Student: The target is a bacterial PTS sugar transporter subunit IIA.

Target sequence: MRLGGLTRPELIFPELPAADRSQVLRSFSDRIARQGLVRDAEELYQKLWEREQLGSTGIGSGIAIPHCKIKGLSRGVVAIGLVPGGVDFAAVDGRPVKVLFLVVSPSESPAEHLQILAAISRWVKANQHAEKLLALSDPQAIWDFLRQEGD

Starting binder: DEKTEKLREKLIDLIENAFLLVLDESDGFEEFFLKFVEELEKGDASPEELRKIAEKFFKEFRSLVEEFVKDDKERRYIFEQIEKAREFVLKNQ

All structures and outcomes here are computed rather than measured, with each effect judged by comparing predicted interfaces. What does D13→K do in the binder?

Tutor: It is predicted to be neutral, so the starting design stays. D13 forms a salt bridge with the target's K69, whereas lysine only grazes the target's L54. That bridge appears dispensable.

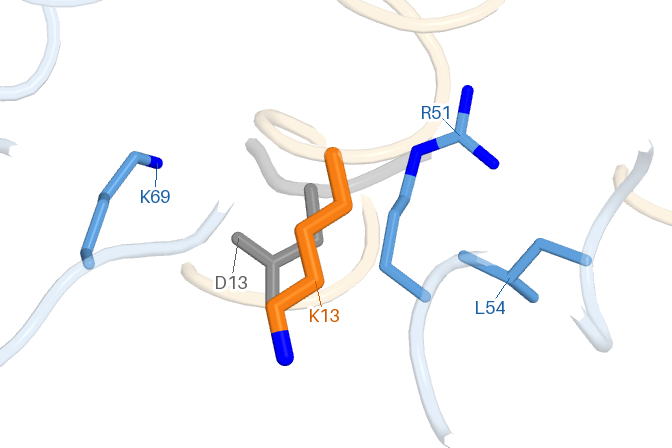
D13→K near target R51, L54 and K69, with the old side chain gray, the new one orange and target residues blue. Throughout, dashed lines are the polar contacts of just the one model drawn; a bond that most other predictions lack is treated as absent in the text.

Student: What about R76→E, in the fourth helix?

Tutor: Predicted binding is unchanged, and the change is dropped. Neither side chain keeps steady contact with the target, which may be why reversing the charge matters little.

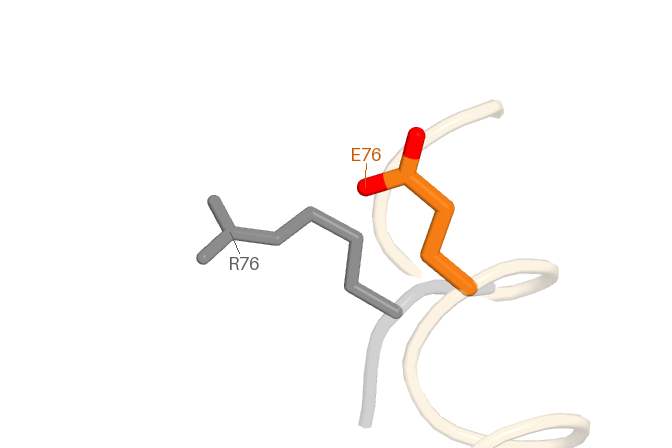
R76→E, with no target residue close enough to draw.

Student: And F33→V, in the second helix?

Tutor: The calculation has no preference, so F33 stays. Valine rests against target L114, which phenylalanine only brushes. Gains and losses elsewhere may cancel: binder D24 gains a salt bridge to target K125, for example, while D13 loses its own.

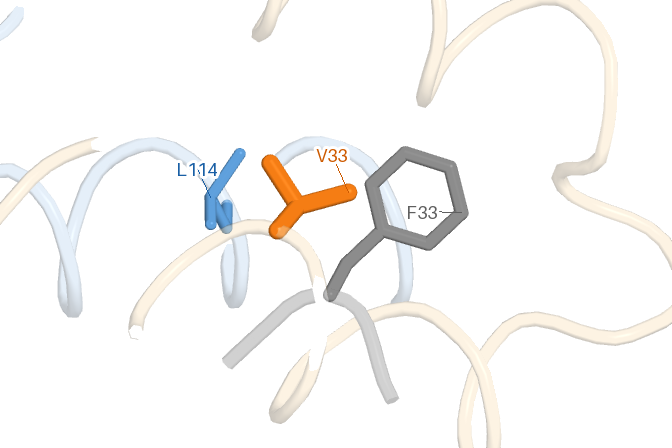
F33→V beside target L114.

Student: How does F19→D fare, in the first helix?

Tutor: The modelled interaction gets weaker, and the mutant is set aside. Phenylalanine lies against L114, L117 and A118 on a target helix, while aspartate hardly reaches the two leucines. A short, charged side chain probably suits this nonpolar patch poorly.

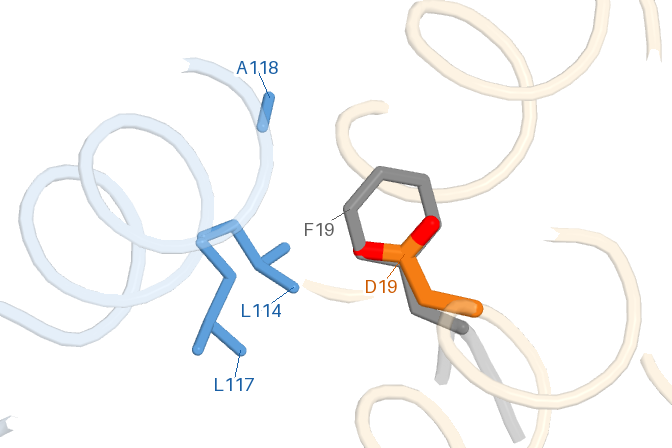
F19→D with target L114, L117 and A118.

Student: What happens with V37→S?

Tutor: Predicted binding is about the same, so V37 is retained. From the second helix, valine contacts target P110 and L114, while serine just skims P110. That packing seems not to be essential.

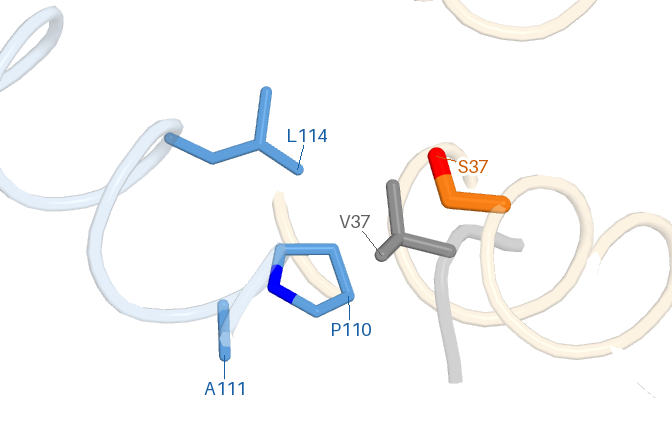
V37→S near target P110, A111 and L114.

Student: What about L20→Q/L23→K/L34→M together?

Tutor: This mutant is disfavored by the calculation and discarded. In the first helix, Q20 gives up leucine's contacts with target T57 and L117, but reaches I59 and hydrogen-bonds to the backbone of I65. In the following loop, K23 keeps target I59 but loses S121. M34 meets the same target residues as before, A111 and L114. Replacing two interface leucines with polar side chains may be the cost, though no single change can be blamed.

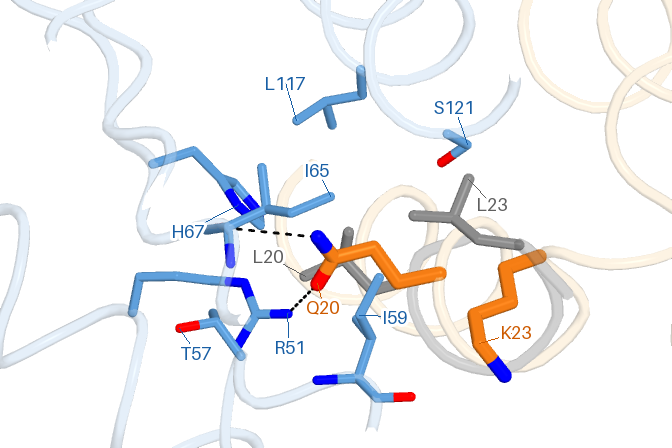
L20→Q/L23→K among target R51, T57, I59, I65, H67, L117 and S121.

Student: What does D13→Y do?

Tutor: It is predicted to be neutral, and D13 stays. Tyrosine trades the salt bridge for a hydrogen bond to the backbone of target K69, and lies against target R51, L54, H67 and C68. Binder I12, L20 and L23 each lose a contact, perhaps offsetting the gain.

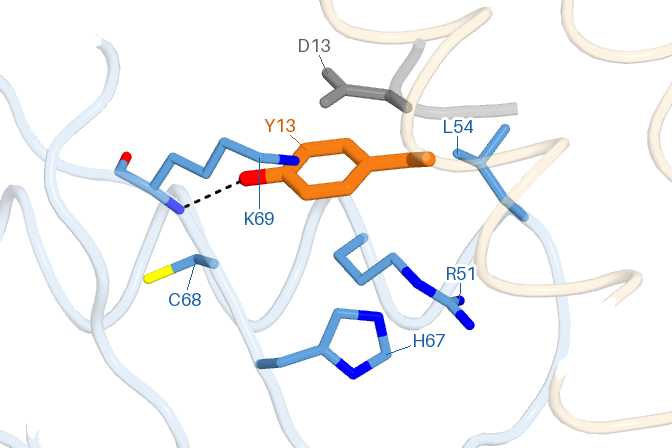
D13→Y with target R51, L54, H67, C68 and K69.

Student: And E25→R/F33→D/L34→V?

Tutor: Predicted binding is reduced, so the starting design remains the running best. Loop position 25 loses a faint contact with target K125, D33 still grazes target L114, and V34 still meets target A111 and L114. Elsewhere, losses include binder F19's contact with target L117. A charge beside the nonpolar patch could be unwelcome, but the three changes cannot be separated.

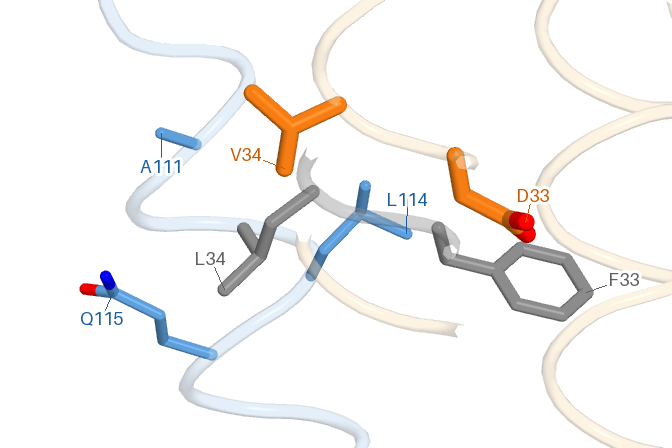
F33→D/L34→V near target A111, L114 and Q115.

Student: What about E16→D, in the first helix?

Tutor: Predicted binding is much stronger, and this becomes the running best. Aspartate is one methylene shorter and keeps the salt bridge to target K69, while contacting target L117 instead of H113 and L114. Binder A85 also gains target L54, and binder V37 loses target L114. The shorter acid may let the surfaces fit together better, although the contacts alone do not explain so large an effect.

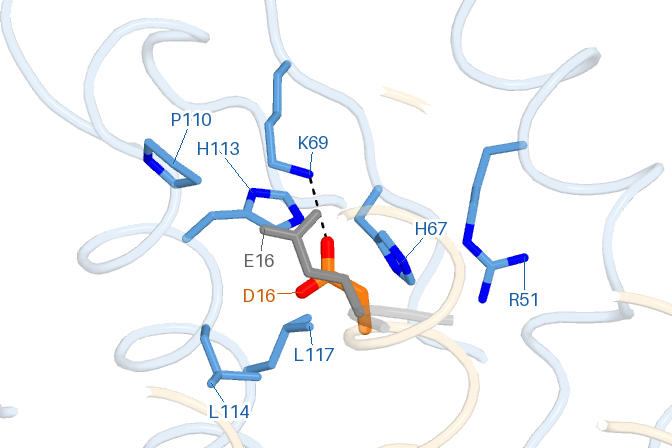
E16→D among target R51, H67, K69, P110, H113, L114 and L117.

Student: With D16 in place, how does F19→Q do?

Tutor: It is predicted to be deleterious, so F19 stays. Glutamine still meets target L114 and L117, and even hydrogen-bonds to the backbone of L114, but loses A118. The new bond apparently cannot replace the ring's broad nonpolar surface.

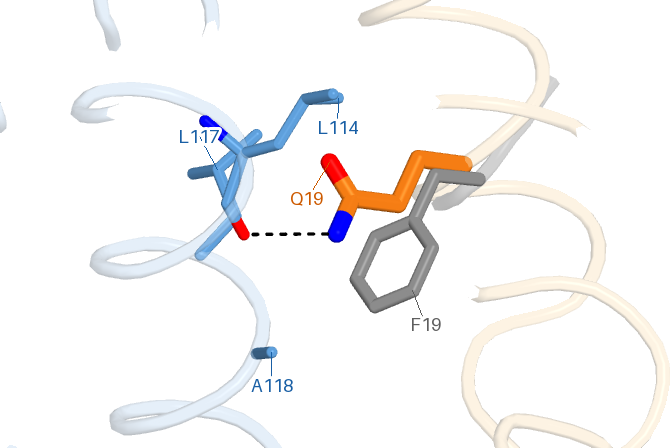
F19→Q beside target L114, L117 and A118.

Student: And F88→K, in the fourth helix?

Tutor: The modelled interaction gets stronger, and K88 joins D16 in the running best. Phenylalanine makes only glancing contact with target L54. Lysine lies against it and hydrogen-bonds to the backbone of target Q53. Its flexible carbon chain and polar tip plausibly suit a leucine next to an accessible carbonyl.

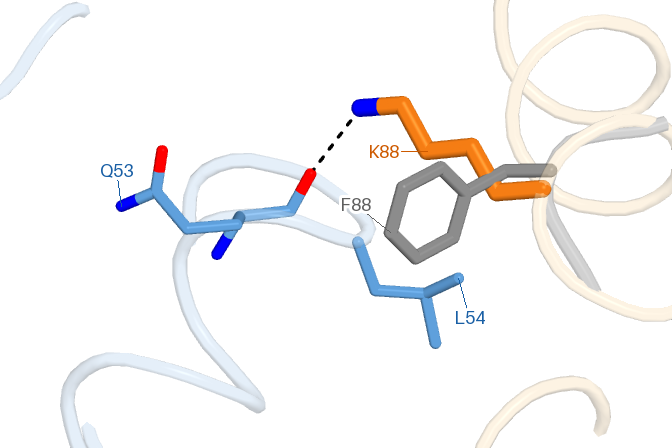
F88→K with target Q53 and L54.

Student: What happens with F19→H?

Tutor: Predicted binding is far weaker, and the change is rejected. Histidine keeps target L114 and L117 but, like aspartate and glutamine, misses A118. The binder also loses D16's contact with target L117, S26's hydrogen bond to target S121 and D27's salt bridge to target K125. An aromatic ring alone seems insufficient, and phenylalanine's size and hydrophobicity are probably what count.

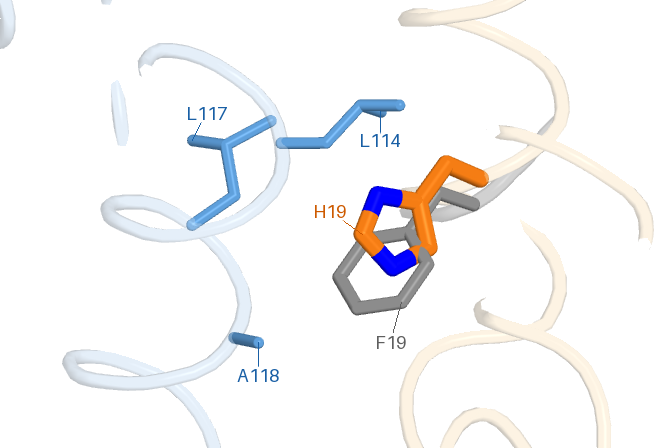
F19→H against target L114, L117 and A118.

Student: How about N17→H/L23→A/D24→L?

Tutor: This mutant is favored by the calculation, and all three changes are carried forward. In the first helix, H17 preserves asparagine's hydrogen bond and packing with target R51 and adds G55. In the loop, A23 still touches target I59, and its backbone bonds to target S121 as well as K125. D24 scarcely reaches target K125, whereas L24 settles against target I59 and G60. Binder F19 also gains target S121, while binder S26 loses its bond there. Better nonpolar coverage of the target's loop may help, but no change is tested alone.

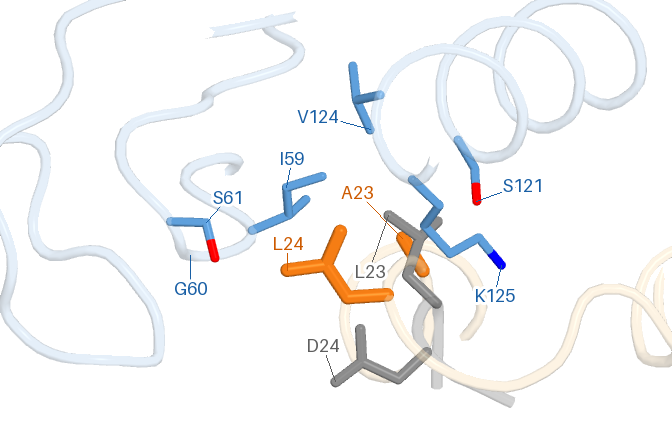
L23→A/D24→L near target I59, G60, S61, S121, V124 and K125.

Student: What does L20→V do?

Tutor: Predicted binding is unchanged, so the running best keeps L20. Valine holds on to target T57 and I65 but lets go of I59 and H67. A smaller hydrophobic side chain appears adequate here.

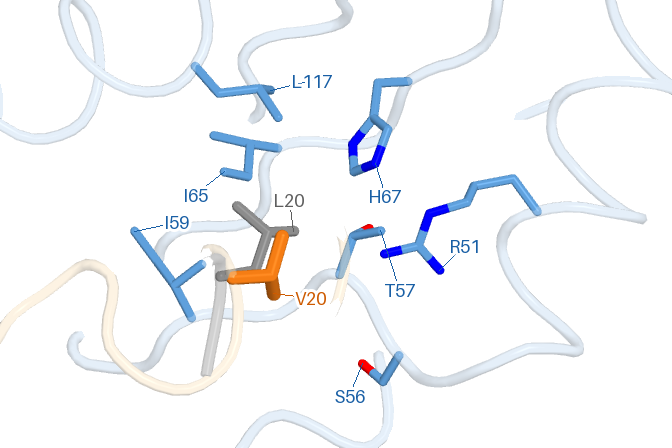
L20→V among target R51, S56, T57, I59, I65, H67 and L117.

Student: And K35→E/E55→K/F79→W?

Tutor: The combination is predicted to be neutral and is not kept. These positions lie in the second, third and fourth helices, and none has a lasting target contact before or after.

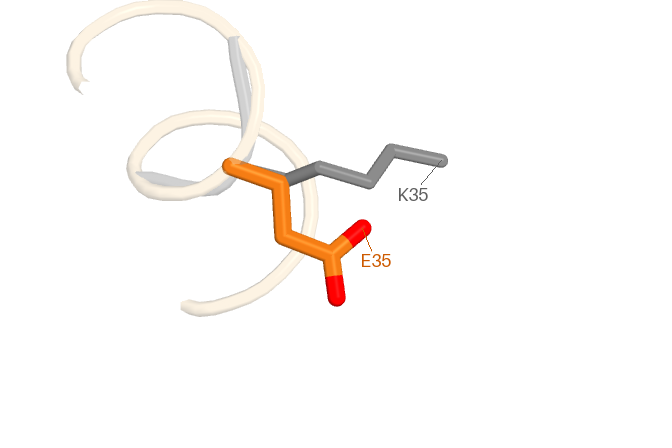
K35→E, with no target residue near enough to show.

Student: Which design is best overall?

Tutor: The one carrying E16→D/N17→H/L23→A/D24→L/F88→K. Its predicted binding is much stronger than the starting design's, and its interface is modelled with confidence.

Final binder: DEKTEKLREKLIDLIDHAFLLVALESDGFEEFFLKFVEELEKGDASPEELRKIAEKFFKEFRSLVEEFVKDDKERRYIFEQIEKAREKVLKNQ

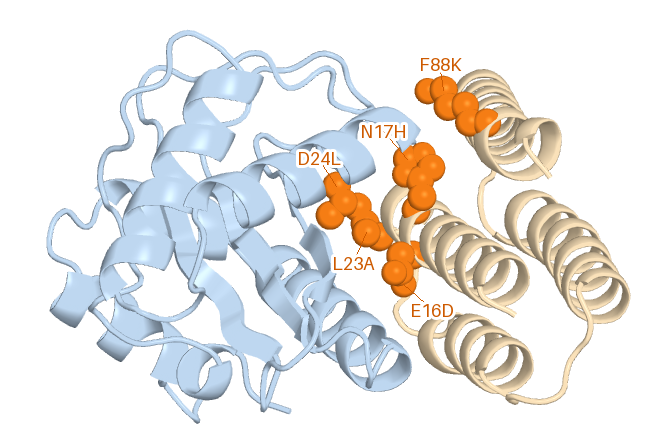
The whole final complex, with the target pale blue, the binder pale orange and side chains that differ from the start as orange spheres.

Student: So what does this target want from a binder?

Tutor: The predictions favor a large hydrophobic side chain at binder position 19, with phenylalanine covering target L114, L117 and A118. Beside it, they strongly prefer aspartate to glutamate at 16, paired with target K69. At 88 they favor lysine over phenylalanine, reaching target L54 and the backbone of Q53. Binder H17, A23 and L24 are favored as a group, facing target R51 and the loop around I59, and either leucine or valine serves at 20.

The calculation tolerates the single changes tried at binder positions 13, 33 and 37, and finds no gain from changes away from the interface. It argues against smaller polar or charged residues at 19, even with an added hydrogen bond. Less certainly, because they come only in combinations, it also argues against polar replacements at 20 and 23 and an acid at 33.